User: The target is 7,8-dihydroneopterin aldolase from Alphaproteobacteria: MTDRIFVTNLCLHGFHGVHKAEKSLGQKFFIDIDCRLGQPATSTDLMEETVHYGEVCDLAEELSGKTVFNLIETFAERIADAILQKWDIVEEVTVTVRKPSAPIRHLVDHVGVSITRARNG

The starting binder is a nanobody: DVQLVESGGGLVQPGGSLRLSCVASGFTFRRYRMGWVRQAPGKGLEWVSEILVSGYTEYADSVKGRFAISRDNAKNTLYLQMNRLKPEDTAVYYCARGEAYPPGFAYAGQGTQVTVSS

A model of the two together, with the target as the first chain:
Amino acid sequence: MTDRIFVTNLCLHGFHGVHKAEKSLGQKFFIDIDCRLGQPATSTDLMEETVHYGEVCDLAEELSGKTVFNLIETFAERIADAILQKWDIVEEVTVTVRKPSAPIRHLVDHVGVSITRARNG
Amino acid sequence: DVQLVESGGGLVQPGGSLRLSCVASGFTFRRYRMGWVRQAPGKGLEWVSEILVSGYTEYADSVKGRFAISRDNAKNTLYLQMNRLKPEDTAVYYCARGEAYPPGFAYAGQGTQVTVSS
């Protein structure tokens, strides 16, 4: 049994993608982040002892704003790495990035990637 | 204090191999993303490779398939195995610790010289 702290449907404007139009105009990305904790979410009602979901959003926003990735897989990977590095309490994180305006011929609601990463070592 | 000490550089002929090491101290090594950057003569810093907290690795296109990054968390040591070296790989190689927020690298060592020449 593992407590989870999560963010659902965080909307960020970013410039990720391989096509020139994506890099110049940008598009909306929708992000889910799900942190599985190695201990209870709180034992003392103190913000310092758990994952701050506002800081999770800030971290994802900073990564999206400071870097342009060719692949959303890489974007998701970097979000996961940053969360694992910042919060020792996080044992495993799942990051899902949805890309509703992906430049494909087909009519879809969105395409996306979901990755799950745990600490190594 | 954070310290990163690189070693393993030297003079090698094209096609040769070298293994760089970086011994870290002053922080909990296994908690951090680690990487290698390099600076060729008269040029700026170039990102080479990094290894994430999860163990996932990434490489610059110029070295992919020839270089292999690894770490030994028990020894607080980062490695870079460099194979099929080219003259273009000549540079000072720096070990660097990654930051989660803001993103990027902080804390680099003094570097180790790699020279690939006939």

Where does it sit?

Model: Mainly against target helices bearing L59, E62, L63, E77, R78, D81 and Q85, and beside target D88 and R117 to N120. Numbering is sequential along each chain, with no antibody scheme. The structures are computed rather than measured, so every effect on binding is a prediction.

User: What does R31K/A100W do?

Model: Predicted binding is about the same, so the start remains the current lead. Binder K31 keeps the salt bridge to target D88 but loses arginine's hydrogen bonds to the target backbone at Q85 and K86. Binder W100 reaches target L59 and leaves Q85. Gains and losses may cancel.

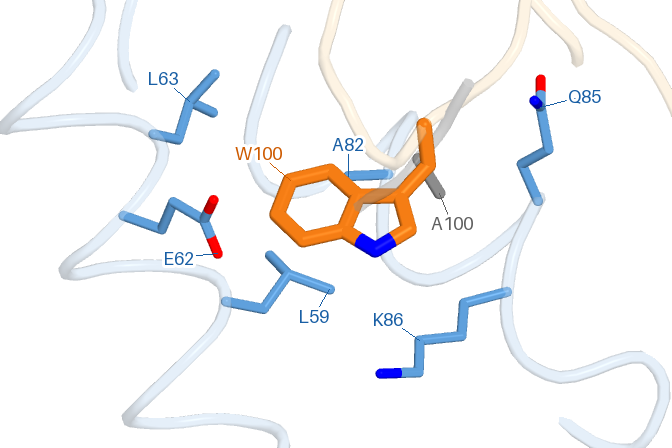
A100W near target L59, A82 and K86, with the old side chain gray, the new one orange and target residues blue. Dashes in these pictures mark polar contacts in a single prediction; the text goes by what most predictions agree on, which may be fewer bonds.

User: And Y56F/Y101T?

Model: This variant is predicted to bind better and becomes the current lead. Without its hydroxyl, binder ring 56 shifts from target E77 to R117. The smaller T101 lies against target E62 and L63, where tyrosine met L59 and E62. Binder R30 also gains a salt bridge to target D88. Neither substitution can be credited alone.

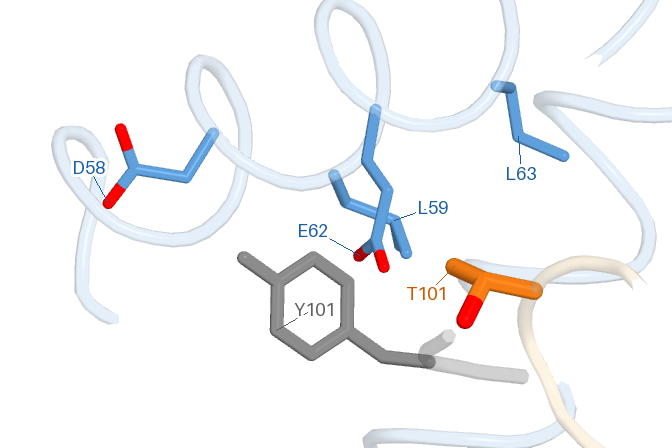
Y101T beside target L59, E62 and L63.

User: What about R31L/R33N?

Model: It is predicted to bind worse. Binder R31's hydrogen bonds and R33's salt bridge to target D81 disappear, and the nanobody sits differently, with leucine against target E77, R78 and D81 and asparagine bonding to target T67. The arginines probably help set its orientation.

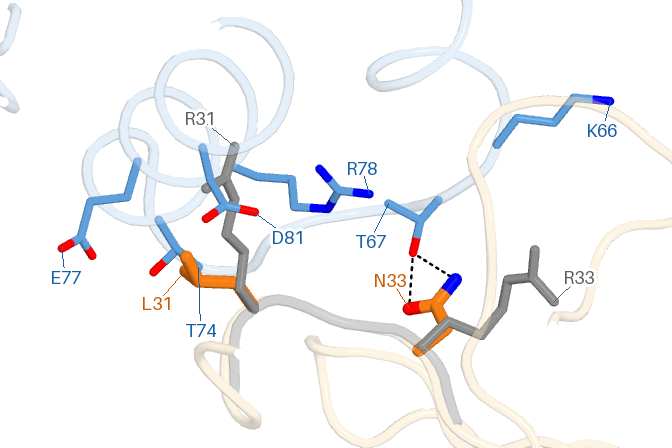
R31L/R33N near target T67, R78 and D81, with the old binder laid onto the variant's pose.

User: How does R30Q/G55Y fare?

Model: Predicted binding is far worse, with no reliable placement. In the current lead, binder R30 pairs with target D88, and G55 grazes target N120. A tyrosine may not fit there, though this pair cannot separate the effects.

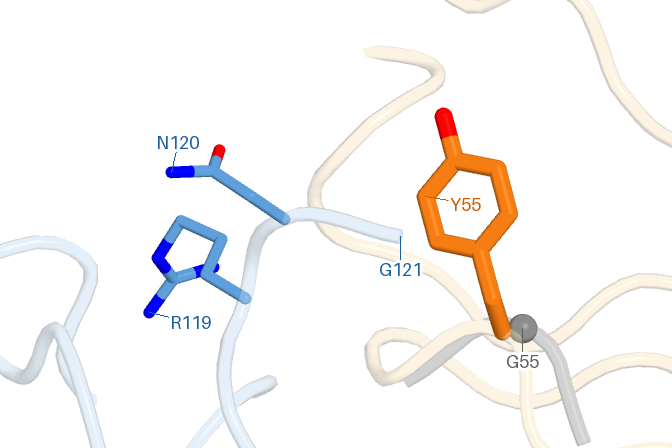
G55Y beside target R119, N120 and G121.

User: And F56G/T101Y?

Model: The variant is predicted to bind far worse and has no clear pose. Binder Y101 is accommodated in the start, so the likelier cause is glycine, which removes the ring lying against target R117 and may loosen the loop.

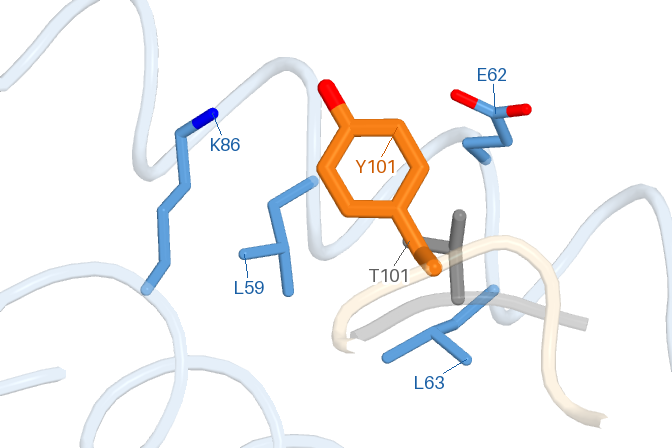
T101Y near target L59, E62 and L63.

User: What happens with L52Y/F56D?

Model: Much worse binding is predicted, without a dependable structure. Binder L52 rests against target E77 and D81, and F56 against target R117. Aspartate may be repelled by that acidic patch, or tyrosine may crowd it.

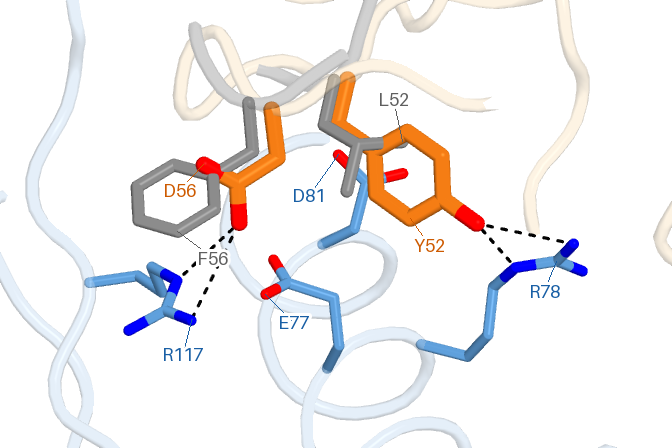
L52Y/F56D with target E77, R78, D81 and R117.

User: And R31K/Y32L?

Model: This pair is predicted to bind worse. Binder L32 touches target Q85, as tyrosine does. Binder K31 forms a salt bridge to target D88, but R30 loses its own, and position 31's hydrogen bonds to the target backbone vanish. Lysine apparently supplies the charge without arginine's spread of hydrogen-bond donors.

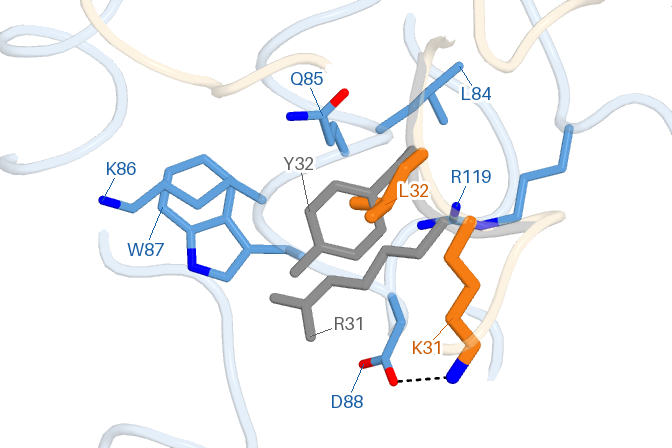
R31K/Y32L beside target Q85, K86 and D88.

User: What of R31V/E99Y?

Model: Predicted binding gets worse. Binder V31 still touches target D88, but its side chain cannot hydrogen-bond. Binder position 99 only brushes target Q85 before and after, which suggests that losing arginine matters more.

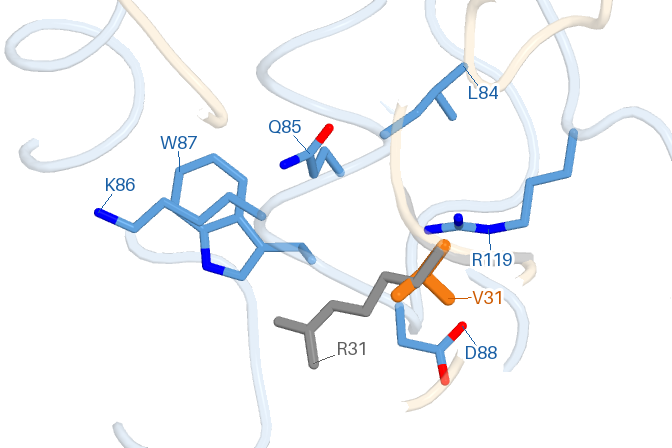
R31V near target Q85, K86 and D88.

User: And R31Y/S54I?

Model: It is predicted to bind far worse, and its placement is uncertain. Tyrosine replaces the arginine bonded to the target backbone, while isoleucine adds branched bulk where serine meets target R117. Either could be responsible.

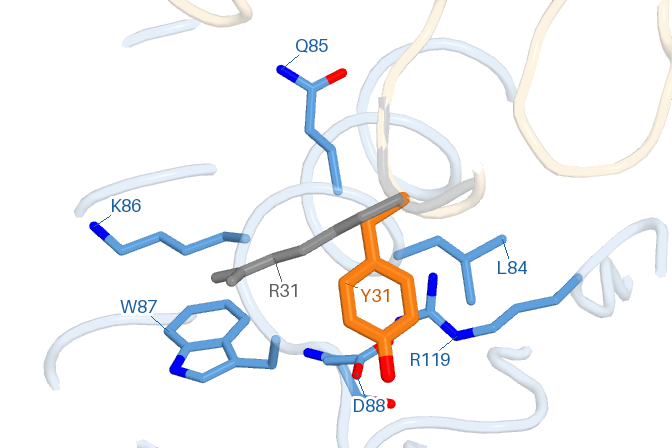
R31Y laid onto the earlier design's pose, near target Q85, K86 and D88.

User: How about L52F/T101L?

Model: Predicted binding hardly changes, and the current lead stays. Binder F52 adds target R78 to its contacts with E77 and D81, and binder L101 adds target L59. Meanwhile, target Q85 loses hydrogen bonds to the binder backbone at R33 and G98 and gains one at A100, perhaps offsetting the extra packing.

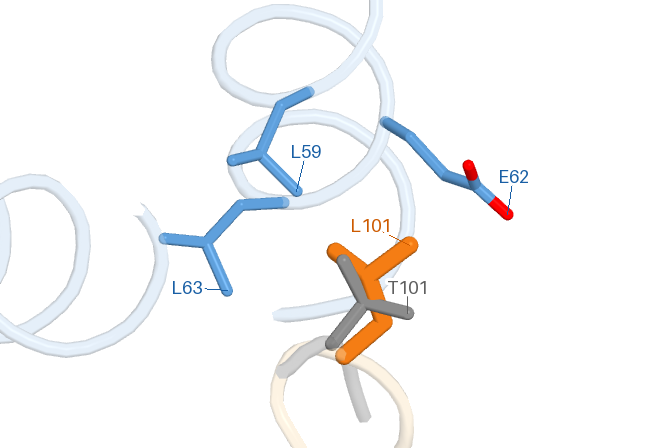
T101L beside target L59, E62 and L63.

User: And G55V/T101Y?

Model: Far worse binding is expected, with no convincing pose. Tyrosine undoes the threonine next to target E62 and L63, but the start tolerates it. Suspicion falls on binder position 55, where the turn near target N120 may need glycine's small size or flexibility.

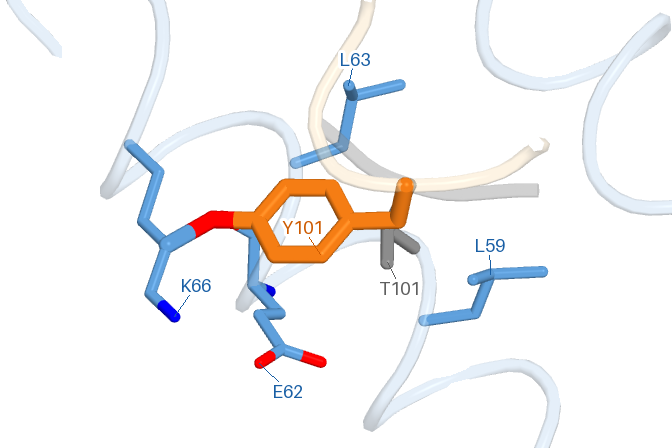
T101Y with target L59, E62, L63 and K66.

User: What does E58K/G98N do?

Model: It is predicted to bind far worse, and no settled arrangement emerges. Binder E58 forms a salt bridge with target R78, which lysine would tend to repel. Asparagine might also distort the backbone through which binder G98 bonds to target Q85.

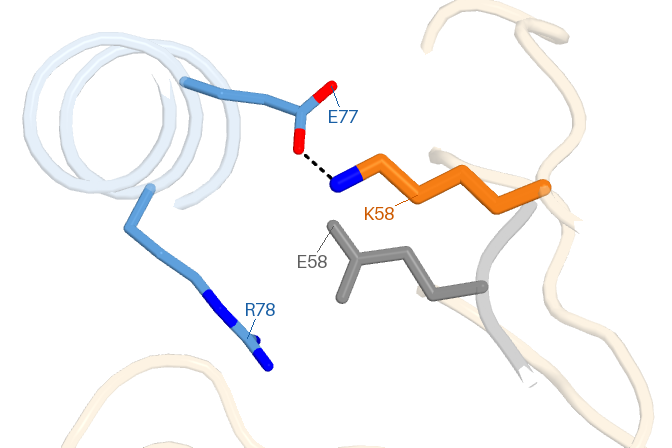
E58K near target E77 and R78.

User: And L52F/P102S?

Model: Predicted binding is better, making this the current lead. Binder F52 spreads across target E77, R78 and D81. Binder S102 trades proline's contact with target L63 for a backbone hydrogen bond to target R78, and binder T101 now bonds to target E62. Binder E50 and E58 lose their salt bridges to target R78. Since F52 brings no net gain alongside L101, serine or this particular combination may be what helps.

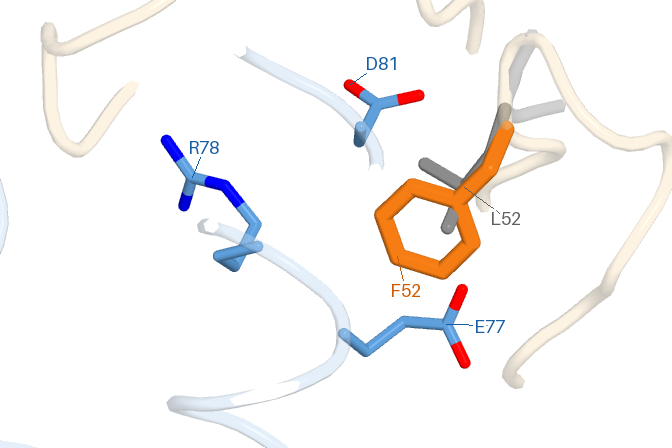
L52F beside target E77, R78 and D81.

User: What about A100T/P103Y?

Model: This variant is predicted to bind far worse. Binder Y103 reaches beyond target T67 to F69 and R78, but binder position 100 moves from target A82 to Q85. Binder F56 also leaves target R117, and T101 loses its bond to target E62. The added bulk may displace contacts elsewhere.

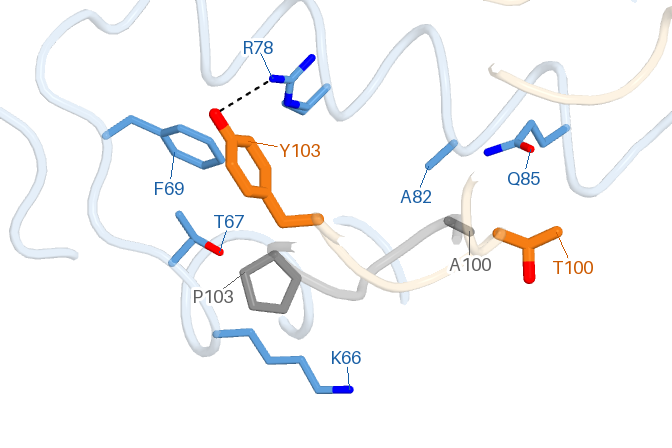
A100T/P103Y with target T67, F69, R78, A82 and Q85.

User: And R30Q/T101V?

Model: Predicted binding is essentially level, so the current lead stands. Binder Q30 gives up the salt bridge to target D88 but also escapes the like charge of target R119. Binder V101 still meets target E62 and L63, without the hydrogen bond. Tolerance of Q30 here further implicates G55Y in the earlier pair.

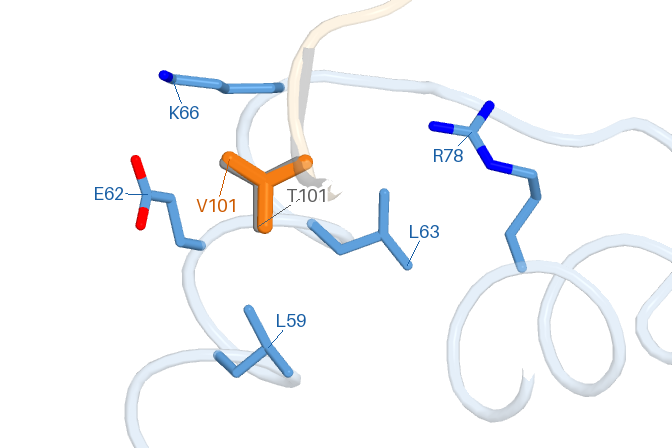
T101V near target L59, E62 and L63.

User: How does S54I/E58R fare?

Model: It is predicted to bind much worse and lacks a trustworthy pose. Binder E58 has no stable target contact in the current lead, so isoleucine crowding target R117 is plausible. Repulsion between the new arginine and target R78 could contribute too.

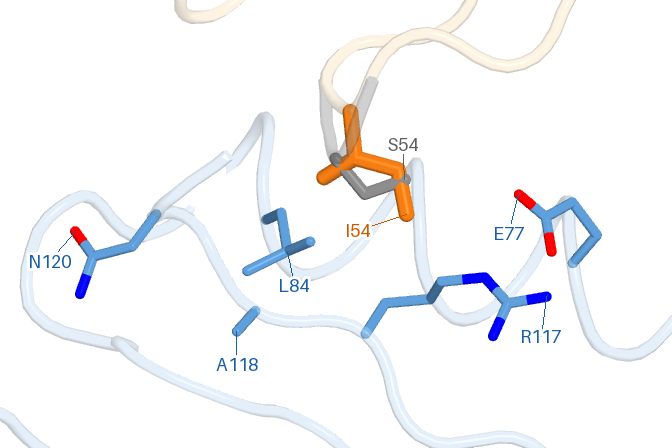
S54I beside target R117, A118 and N120.

User: And R33H/A100N?

Model: The prediction is far worse binding. Binder H33 hydrogen-bonds to target D81 in place of arginine's salt bridge, and binder N100 leaves target A82 to bond with Q85. Binder F56 loses target R117, and S102 its bond to target R78. The new polar contacts seem poor compensation.

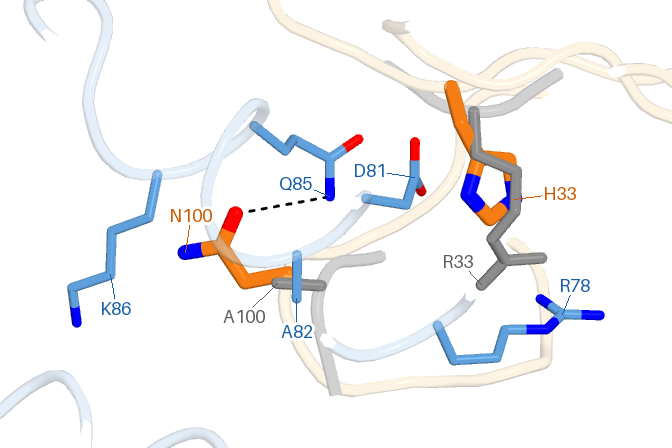
R33H/A100N with target D81, A82 and Q85.

User: What happens with V53H/P103E?

Model: Far worse binding is predicted, with no reliable docking. Binder V53 nestles against target L84 and Q85 while its backbone bonds to target D81 and N120, and histidine may not fit. Glutamate also replaces the rigid proline beside target T67, so the cause is unresolved.

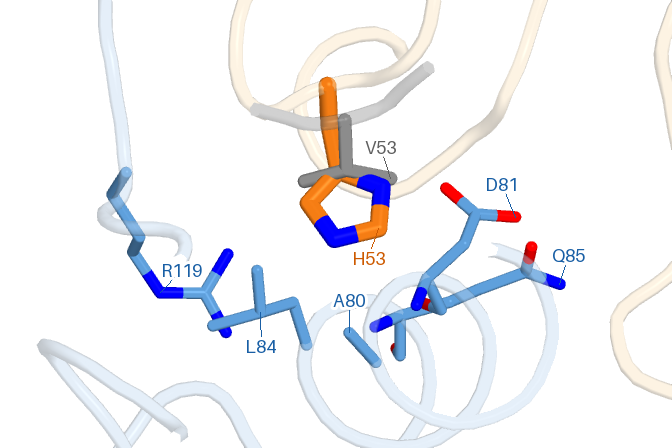
V53H near target D81, L84 and Q85.

User: And V53P/S54E?

Model: It too is predicted to bind far worse, leaving the pose undetermined. Proline has no backbone NH and could disrupt binder V53's hydrogen bonding. Glutamate might pair with target R117, which serine touches, but would also approach the target's acidic E77 and D81.

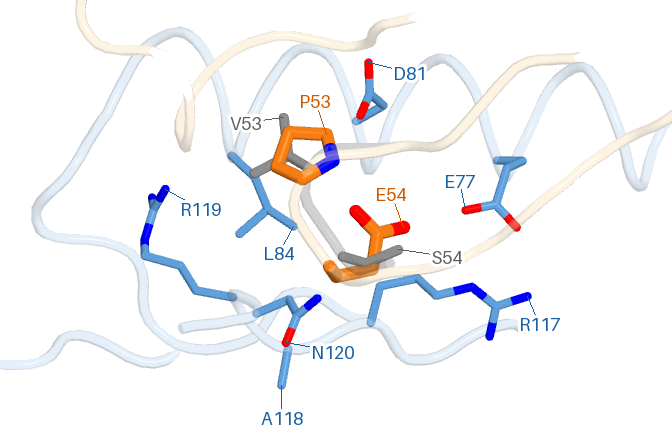
V53P/S54E laid onto the earlier design's pose, near target E77, D81, R117 and N120.

User: Which design is best overall?

Model: The one carrying L52F/Y56F/Y101T/P102S: DVQLVESGGGLVQPGGSLRLSCVASGFTFRRYRMGWVRQAPGKGLEWVSEIFVSGFTEYADSVKGRFAISRDNAKNTLYLQMNRLKPEDTAVYYCARGEATSPGFAYAGQGTQVTVSS

It is predicted to bind far better than the start, with moderate confidence in the modeled interface.

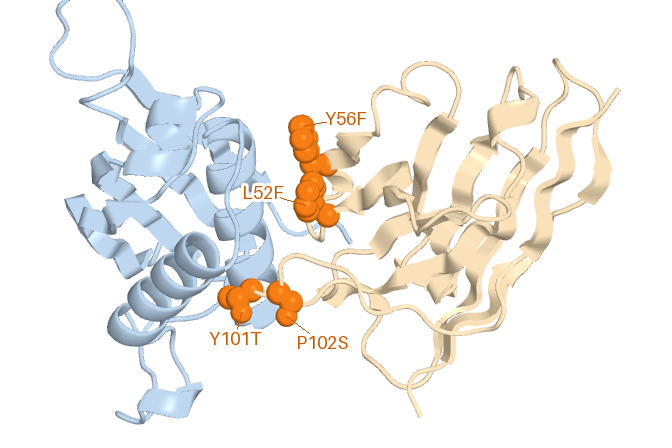
The final complex, with the target pale blue, the binder pale orange and side chains that differ from the start as orange spheres.

User: What does this target want from a binder?

Model: The predictions favor arginine at binder position 31, for the target backbone at Q85 and K86, and at 33, for target D81. They favor phenylalanines at binder 52 and 56, covering target E77, R78, D81 and R117, with compact V53, S54 and G55 between them. In the binder's long loop, they favor small A100 against target A82, a modest side chain such as threonine or valine at 101 against target E62 and L63, and S102 by target R78.

Because the substitutions come in pairs, these preferences are inferred. The predictions disfavor replacing binder R31 or R33, adding bulk at 53 to 55, putting proline at 53, removing the ring at 56 and placing a positive charge at 58.